Stepwise substitution of a 94-residue minibinder against an ImmA/IrrE family metallo-endopeptidase

The target was an ImmA/IrrE family metallo-endopeptidase from Lactobacillaceae; the chain used may be a single domain of it. Enzymes of this class cut peptide bonds with the help of a bound metal ion.

Target sequence: MDDLMNFLCNYAFNHKIGYQLDPTKFTPNEPSFSNGTLRFVVINMNWKTKNEIPFQFAHEISHVLNGDVGINRFPVKPTLLKEEHAADKGAMKILLEYCDLNKIQISTAAQFMETFGIPNYPYDSVSEVINNFYGVKYDVDEEFLKN

The site combined greasy and charged surface. Phe33, Phe40, Val42 and Ile71 lay on strands, with Arg39 and Arg73 among them. Phe26, Glu30 and Leu38 sat in loops, Phe13 was on a helix, and Lys16 and Ile17 led into the strand residues Gly18, Tyr19 and Gln20.

All structures and outcomes here were computed by a structure prediction model, and no experiment has tested them.

Starting binder sequence: DKKLSKRTQKYLMIIIEAMFQQLKDIVKKLEKDNSPNIQEFKKLFEENVEKIEKFIKEYRKKLDDDDDDDDFGDELIKQAPILNPLLEFYYYSQ

Predicted structure:
Amino acid sequence: MDDLMNFLCNYAFNHKIGYQLDPTKFTPNEPSFSNGTLRFVVINMNWKTKNEIPFQFAHEISHVLNGDVGINRFPVKPTLLKEEHAADKGAMKILLEYCDLNKIQISTAAQFMETFGIPNYPYDSVSEVINNFYGVKYDVDEEFLKN
Amino acid sequence: DKKLSKRTQKYLMIIIEAMFQQLKDIVKKLEKDNSPNIQEFKKLFEENVEKIEKFIKEYRKKLDDDDDDDDFGDELIKQAPILNPLLEFYYYSQ
């Protein structure tokens, strides 16, 4: 868990995203949030379910990378908003990059979601993200090898 | 476009205060660094610190007054982007 949070902090830094990991100002039920214009993320480290914190961090980073304006709050309930779905998918891609760099094998969508405390999400949508991540990586590697 | 809700303004203030505190911490860590890029950064910060502190103090007071002031919310957003260039400058000058 500490390695993952360090990876996310470095990821944010490398993308010029400011962050604050705040252990005291928020209740265990208040969502993390961000602003895309200021490129800044605030993470509630007092969140009730500690293993969900890295996904909230990656989710808010993805809002900033997507250019989502206004105050972005991590949804505490399931939502149909397109921006929130895109942020969830971006967060999963960031976590997959972590797994790839650290040789963590992902076998199923269910295992991936359990490992990272990803909220209930359509299994097929998670599988699509996983397949696209590895498919895009293989396409790049094949093109590189041919050249 | 539309008025910013008081909840949105409160979250923006939290972000701005966090960015400002981080800049103050950075300037303190660089207190004895006299390299030209760092001195330029410290000068930019010093030129803006009192203006930013005054704005934060006034905005916090207006949030407590229960007034919906559209012009103040717009002013807050206008002033906040000055913090991003300062943070970016520091990261590049390392």
């Amino acid at each position: 868990m500490d390695d993952l949070m360090n990876f996310l902090c470095n990821y944010a830094f490398n993308h010029k995203i400011g962050y604050q990991l705040d252990p005291t100002k928020f209740t265990p039920n208040e969502p993390s949030f961000s602003n895309g214009t200021l490129r800044f993320v605030v993470i509630n480290m007092n969140w009730k379910t500690k293993n969900e914190i890295p996904f909230q961090f990656a989710h808010e980073i993805s809002h900033v990378l997507n250019g989502d304006v206004g105050i972005n709050r991590f949804p505490v309930k399931p939502t149909l908003l397109k921006e929130e779905h895109a942020a969830d998918k971006g967060a999963m891609k960031i976590l997959l990059e972590y797994c790839d760099l650290n040789k963590i094998q992902i076998s199923t969508a269910a295992q991936f979601m359990e490992t990272f405390g990803i909220p209930n999400y359509p299994y097929d949508s998670v599988s699509e993200v996983i397949n696209n991540f590895y498919g895009v990586k293989y396409d790049v590697d094949e093109e590189f090898l041919k050249n | 476009d539309k008025k910013l809700s008081k909840r949105t303004q409160k979250y923006l203030m939290i972000i701005i205060e966090a960015m400002f505190q981080q800049l103050k911490d950075i300037v303190k860590k660089l207190e004895k660094d006299n390299s030209p890029n760092i001195q330029e950064f410290k000068k930019l910060f010093e030129e803006n610190v009192e203006k930013i502190e005054k704005f934060i103090k006034e905005y916090r007071k207006k949030l407590d007054d229960d007034d919906d002031d559209d012009d103040f919310g717009d002013e807050l957003i206008k002033q906040a982007p000055i913090l991003n260039p300062l943070l970016e400058f520091y990261y590049y000058s390392q």

The starting binder met this site with two helices. On helix 1, Tyr11, Ile14, Ile15, Ala18 and Met19 covered target Phe26, Phe33, Phe40 and Ile71, while Gln22 made a hydrogen bond to the backbone of target Tyr19. On helix 3, Ala80 and Asn84 lay against target Leu38, Tyr91 against Phe13, and Tyr92 against Lys16. In each step below, substitutions were made on the best design so far, called the reference.

Step 1. The substitution was p.Ile15Val, in the middle of binder helix 1. Ile15 had rested against target Phe33, Ser34, Leu38 and Phe40. The change was predicted to be severely damaging, and the starting design remained the reference. The model reached no reliable placement for the variant, so its new contacts could not be read. Valine is also hydrophobic and only slightly smaller than isoleucine, so the contacts do not explain so large a loss.

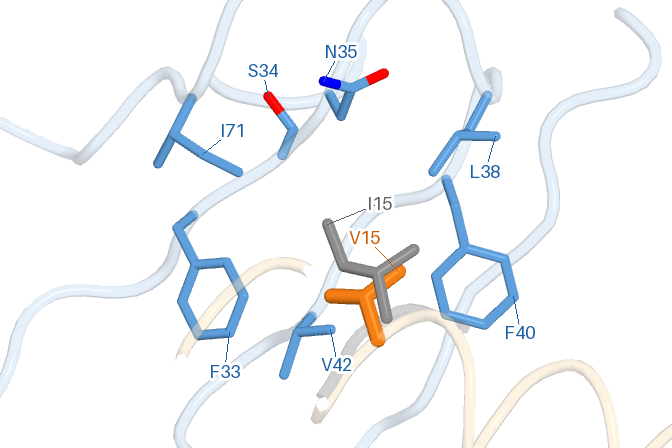
Close-up of p.Ile15Val laid onto the earlier design's pose, with the old side chain gray, the new one orange, and target Phe33, Ser34, Asn35, Leu38, Phe40, Val42 and Ile71 blue. Here and below, any dashes link polar atoms that lie close in one sampled model; the discussion ignores those that don't recur across predictions.

Step 2. p.Ile15Val was combined with p.Ala18Gln, one helical turn further along helix 1. Ile15 had the contacts described above, and Ala18 lay against target Gln20 and Phe40. By the score the pair was far inferior to the reference, which was kept. Again no dependable pose emerged. Glutamine is larger and more polar than alanine, which may suit a place beside Phe40 poorly, but p.Ile15Val alone had already given a large loss, so the share of p.Ala18Gln is unknown.

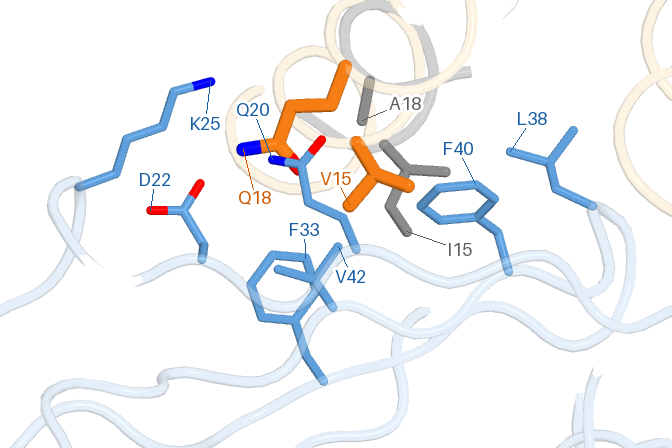
Close-up of p.Ile15Val and p.Ala18Gln laid onto the earlier design's pose, with target Gln20, Asp22, Lys25, Phe33, Leu38, Phe40 and Val42.

Step 3. Two neighbors on helix 1 were changed, p.Lys10Arg and p.Tyr11Leu. Lys10 had no lasting contact with the target, whereas Tyr11 lay against target Phe33, Ile71 and Arg73. The double variant was predicted to bind more tightly and became the new reference. Arg10 still lacked a steady contact, and Leu11 kept all three of its predecessor's. Elsewhere, binder Arg7 now lay along target Arg73, and Leu87 reached Leu38. Leucine's hydrophobic side chain probably suits Phe33 and Ile71, though the two substitutions were not separated.

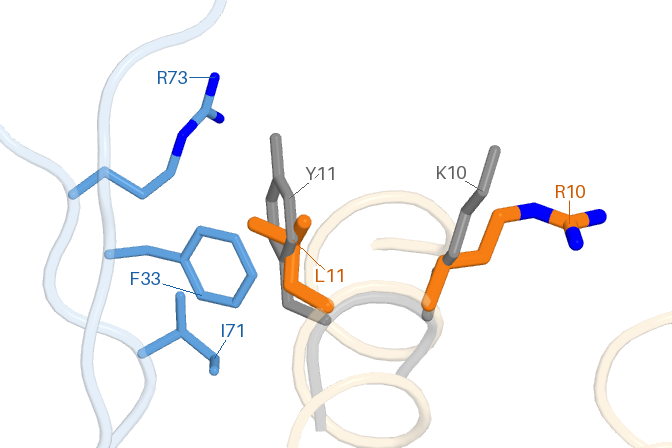
Close-up of p.Tyr11Leu and p.Lys10Arg, with target Phe33, Ile71 and Arg73.

Step 4. The substitutions were p.Ile16Phe on helix 1 and p.Tyr90Ile on helix 3. Ile16 only grazed target Leu38, while Tyr90 lay against Gly18 and Phe40. The pair was predicted to bind more weakly, and the reference stood. Neither Phe16 nor Ile90 held a steady contact. Leu87 also lost Leu38, and Tyr91 lost a hydrogen bond to the backbone of target Arg39. The loss of aromatic contact at position 90 may have contributed, but the pair leaves the cause open.

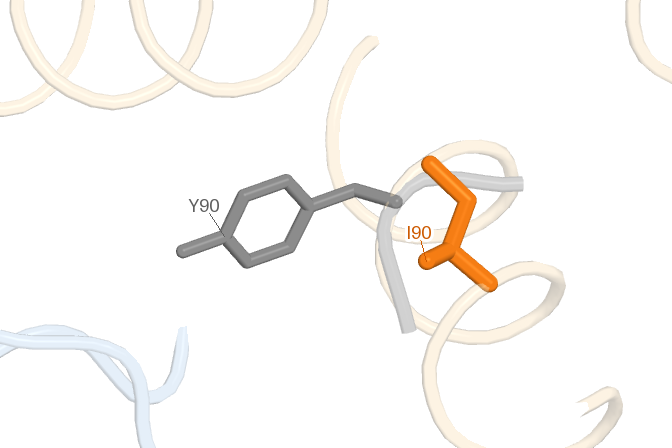
Close-up of p.Tyr90Ile, with the old binder laid onto the new pose; no target residue is close enough to be drawn.

Step 5. Helix 1 received p.Arg7Tyr and p.Ala18Asn. Arg7 had formed a salt bridge with target Glu30 while also lying along Arg73, a residue of like charge; Ala18 rested against Phe40. This combination was predicted to be strongly damaging, so the reference did not change. No trustworthy pose was available from which to read new contacts. Tyrosine cannot replace arginine's positive charge opposite Glu30, which is one plausible cost, but asparagine at position 18 may have added another.

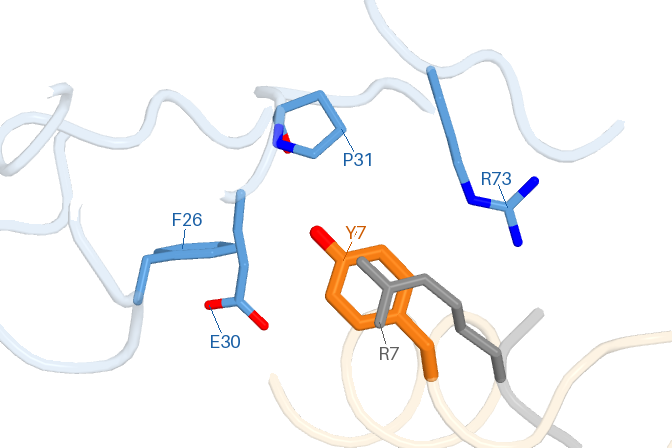
Close-up of p.Arg7Tyr, with target Phe26, Glu30, Pro31 and Arg73.

Step 6. The substitutions were p.Asp1Ser, in the loop at the start of the chain, and p.Leu11Glu on helix 1. Asp1 had no steady target contact; Leu11 lay against Phe33, Ile71 and Arg73. By the score the variant was superior, and it was carried forward as the reference. Ser1 remained without a contact. Glu11 kept the three contacts of Leu11 and added a salt bridge with target Arg73. Binder Thr8 gained a hydrogen bond to the same arginine, and Ile14 reached Val42. The opposite charges of Glu11 and Arg73 offer a likely reason, although p.Asp1Ser was present too.

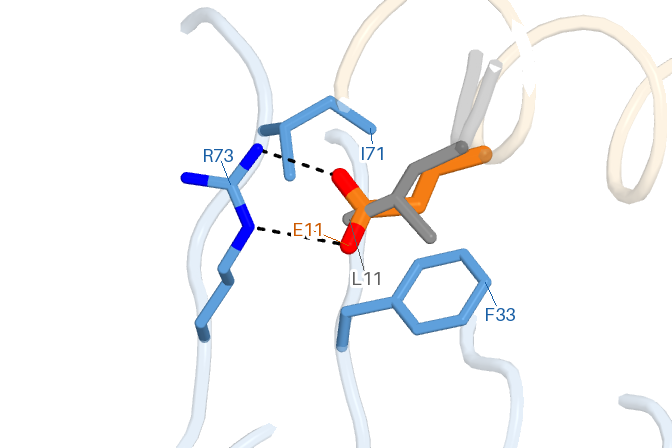
Close-up of p.Leu11Glu, with target Phe33, Ile71 and Arg73.

Step 7. p.Glu11Ile was paired with p.Met19Tyr, both on helix 1. Glu11 held the salt bridge with target Arg73 and touched Phe33 and Ile71; Met19 lay against Phe40. A large loss was predicted, and the reference was retained. The model gave no pose firm enough to interpret. Isoleucine would forfeit the charge pairing with Arg73, but the bulkier, more polar tyrosine at position 19 could equally have mattered.

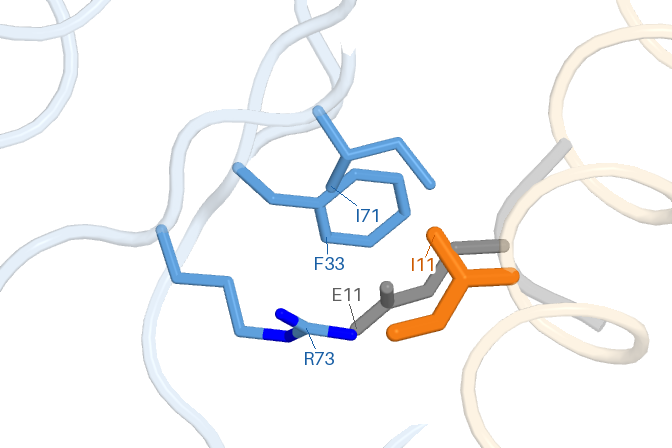
Close-up of p.Glu11Ile, with target Phe33, Ile71 and Arg73.

Step 8. The pair was p.Ile15Glu on helix 1 and p.Tyr90Val on helix 3. In this reference Ile15 touched target Phe33 and Phe40, while Tyr90 had no lasting contact. The variant was far inferior by the score and was not adopted. Its placement was too uncertain to show what the new side chains did. A negative charge set against two phenylalanines is a probable source of the loss, though the pair does not prove it.

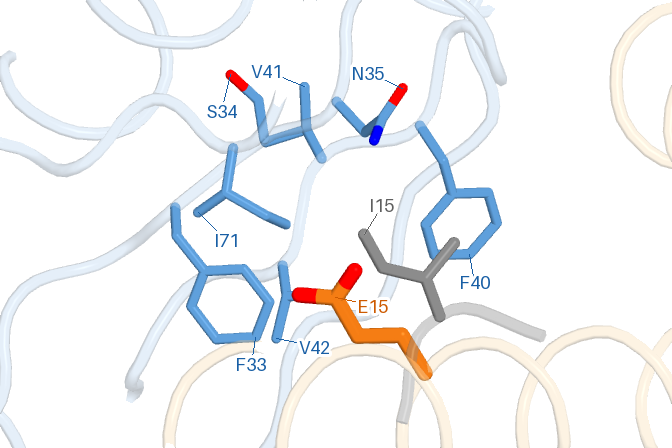
Close-up of p.Ile15Glu laid onto the earlier design's pose, with target Phe33, Ser34, Asn35, Phe40, Val41, Val42 and Ile71.

Step 9. A single substitution, p.Glu46Ile, was made on helix 2. Glu46 had no steady contact with the target. The change was predicted to be tolerated, with the score essentially level, and the reference stayed in place. Ile46 made no lasting contact either, which fits a position outside the interface.

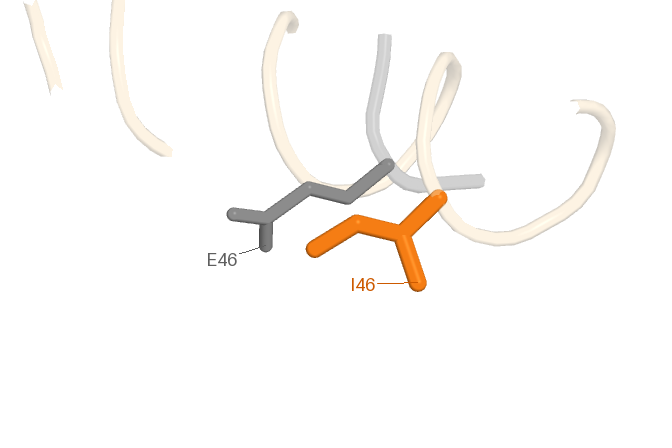
Close-up of p.Glu46Ile; no target residue is close enough to be drawn.

Step 10. Helix 1 was altered at two places, p.Arg7Leu and p.Gln22Glu. Arg7 lay along target Arg73 despite their like charge. Gln22 made a hydrogen bond to the backbone of Tyr19 and touched Phe40. The variant was predicted to bind more weakly, leaving the reference as it was. Leu7 still lay against Arg73, but Glu22 lost the hydrogen bond and kept only a marginal contact with Phe40; Met19 gained Leu38. The missing hydrogen bond may account for part of the loss, with the effect of p.Arg7Leu unresolved.

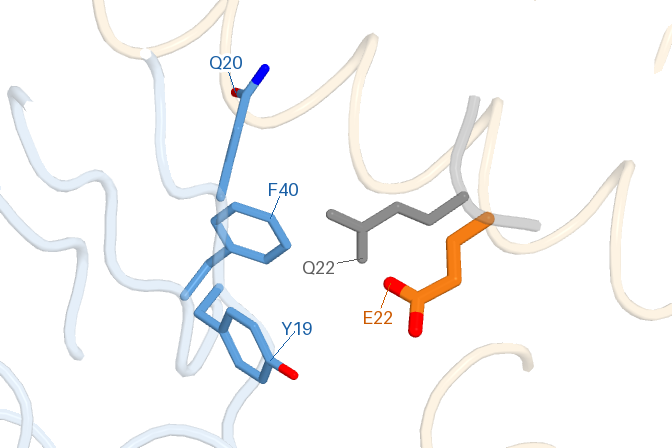
Close-up of p.Gln22Glu, with target Tyr19, Gln20 and Phe40.

Step 11. p.Glu11Val and p.Ile15Ser were introduced together on helix 1. Glu11 bridged to target Arg73 and lay against Phe33 and Ile71; Ile15 covered Phe33 and Phe40. The pair was predicted to be highly damaging, and the reference was kept. No reliable pose was obtained. Serine is small and polar, so it would be expected to cover the two phenylalanines less well, while valine removes the charge at position 11; the two effects cannot be told apart.

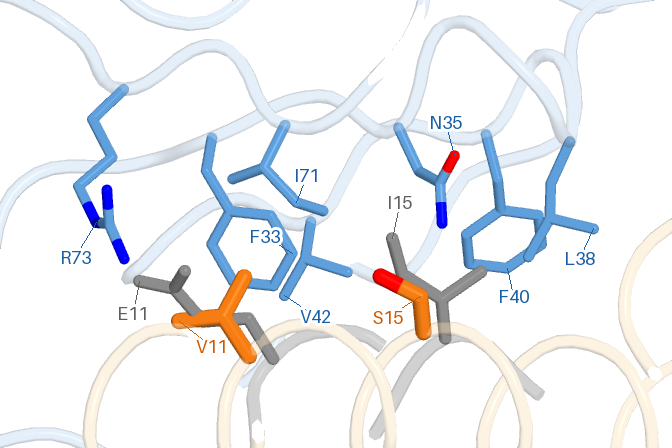
Close-up of p.Ile15Ser and p.Glu11Val, with target Phe33, Asn35, Leu38, Phe40, Val42, Ile71 and Arg73.

Step 12. p.Pro81Leu was made alone, on helix 3. Pro81 had no steady target contact. The substitution was predicted to be advantageous, and the variant became the reference. Leu81 did not touch the target either, but contacts shifted around it: Gln22 gained a hydrogen bond to target Gln20, Asn84 lay against Leu38, and Leu87 against Phe40, while Leu12 lost Ile71. Leucine suits a helix better than proline does, so an indirect effect through helix 3 is plausible.

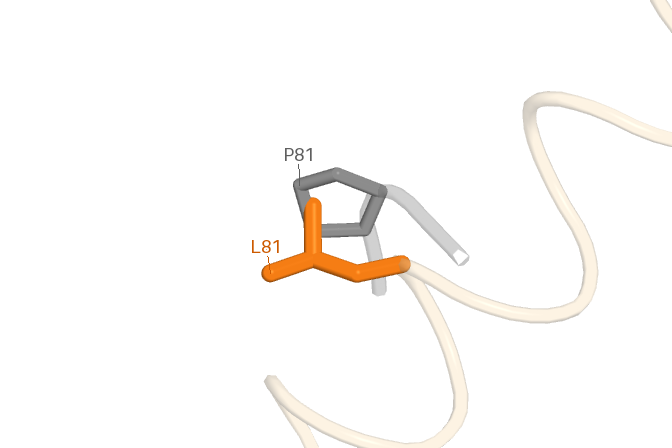
Close-up of p.Pro81Leu; no target residue is close enough to be drawn.

Step 13. The substitutions were p.Glu11Asn on helix 1 and p.Tyr92Arg near the end of helix 3. Glu11 had its salt bridge with target Arg73 and its contacts with Phe33 and Ile71; Tyr92 lay against Lys16. By the score this variant was much inferior, so the reference was unchanged. Asn11 kept Phe33 and made a hydrogen bond to Arg73, but lost the salt bridge and Ile71. Arg92 scarcely met Lys16, although Leu12 regained Ile71. Loss of charge pairing at position 11 may have contributed, as may the like charges of Arg92 and Lys16.

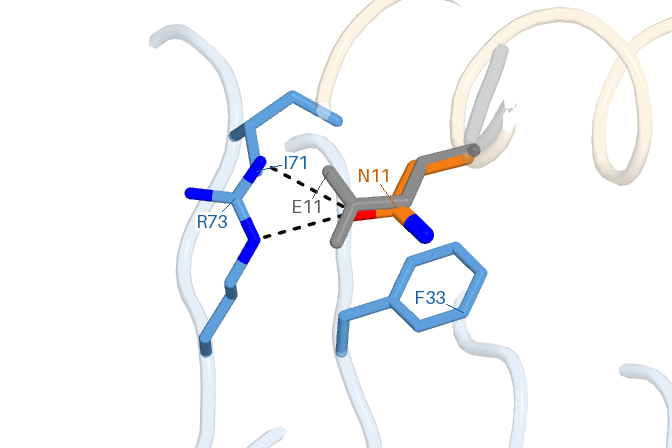
Close-up of p.Glu11Asn, with target Phe33, Ile71 and Arg73.

Step 14. Helix 3 took p.Glu88Gln and p.Tyr91Phe. Glu88 made only slight contact with target Arg39, while Tyr91 lay against Phe13, Lys16, Ile17 and Gly18. The double variant was predicted to bind more tightly and replaced the reference. Gln88 now made a hydrogen bond to the backbone of Lys16, Phe91 kept all four contacts of Tyr91, and Tyr90 reached Phe13. The new hydrogen bond is a likely contributor, though the share of each substitution is unknown.

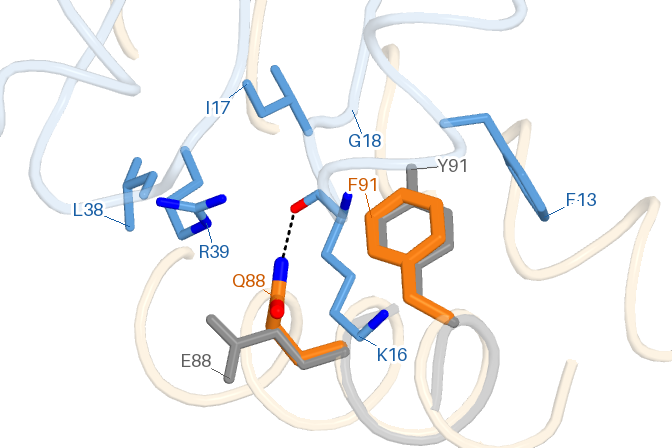
Close-up of p.Tyr91Phe and p.Glu88Gln, with target Phe13, Lys16, Ile17, Gly18, Leu38 and Arg39.

Step 15. Two adjacent isoleucines of helix 1 were shortened, p.Ile14Val and p.Ile15Val. Ile14 lay against target Phe26, Phe33 and Val42, and Ile15 against Phe33 and Phe40. The score barely moved: the pair was predicted to be tolerated, and the reference was not replaced. Val14 touched Lys25, Phe26 and Val42, and Val15 only Phe40; Glu11 lost Ile71. Valine preserves hydrophobic character, which may explain the tolerance, but not why p.Ile15Val was so damaging in the starting design.

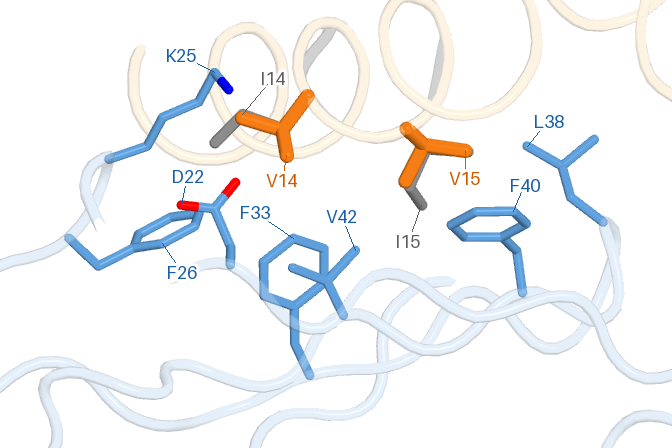
Close-up of p.Ile14Val and p.Ile15Val, with target Asp22, Lys25, Phe26, Phe33, Leu38, Phe40 and Val42.

The best design overall was therefore the variant from step 14, far superior to the starting design by the score. It carried Ser1, Arg10, Glu11, Leu81, Gln88 and Phe91. In its predicted complex, Arg10 also formed a salt bridge with target Glu30 and a hydrogen bond to the backbone of Lys25.

Final binder sequence: SKKLSKRTQRELMIIIEAMFQQLKDIVKKLEKDNSPNIQEFKKLFEENVEKIEKFIKEYRKKLDDDDDDDDFGDELIKQALILNPLLQFYFYSQ

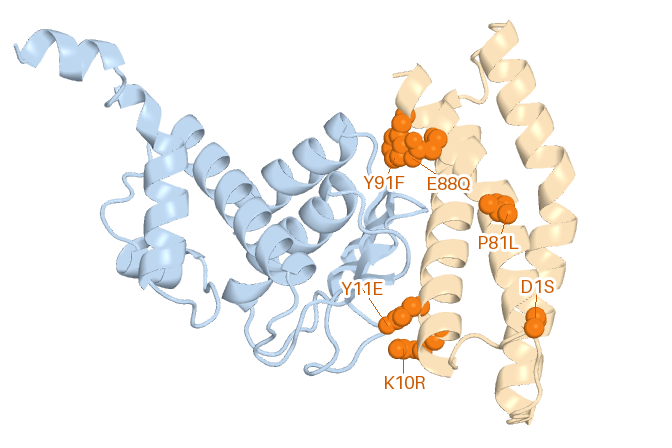
The whole final complex, with the target pale blue, the binder pale orange, and the side chains that differ from the start shown as orange spheres.

For this target, the predictions favor a helix 1 with a hydrophobic face at positions 14, 15, 18 and 19, set against Phe26, Phe33, Phe40 and Val42. Position 15 calls for a hydrophobic side chain: glutamate and serine came with large losses, though always in pairs, and valine's effect depended on the design around it. Small alanine at 18 and methionine at 19 appear worth keeping, on evidence from paired substitutions only.

Position 11 favors glutamate, which can touch Phe33 and Ile71 while pairing with Arg73. Leucine served in an earlier design, but isoleucine, valine and asparagine each accompanied a large loss once glutamate was in place. Positive charge at 7 and 10 can face Glu30, and glutamine at 22 can bond to the backbone of Tyr19.

On helix 3, the predictions favor aromatic side chains at 90, 91 and 92 around Phe13 and Lys16, and glutamine at 88. Leucine rather than proline at 81 helped on its own without touching the target, whereas position 46 appears free to vary. The main things to avoid are polar or charged groups against the phenylalanines, and added positive charge beside Lys16.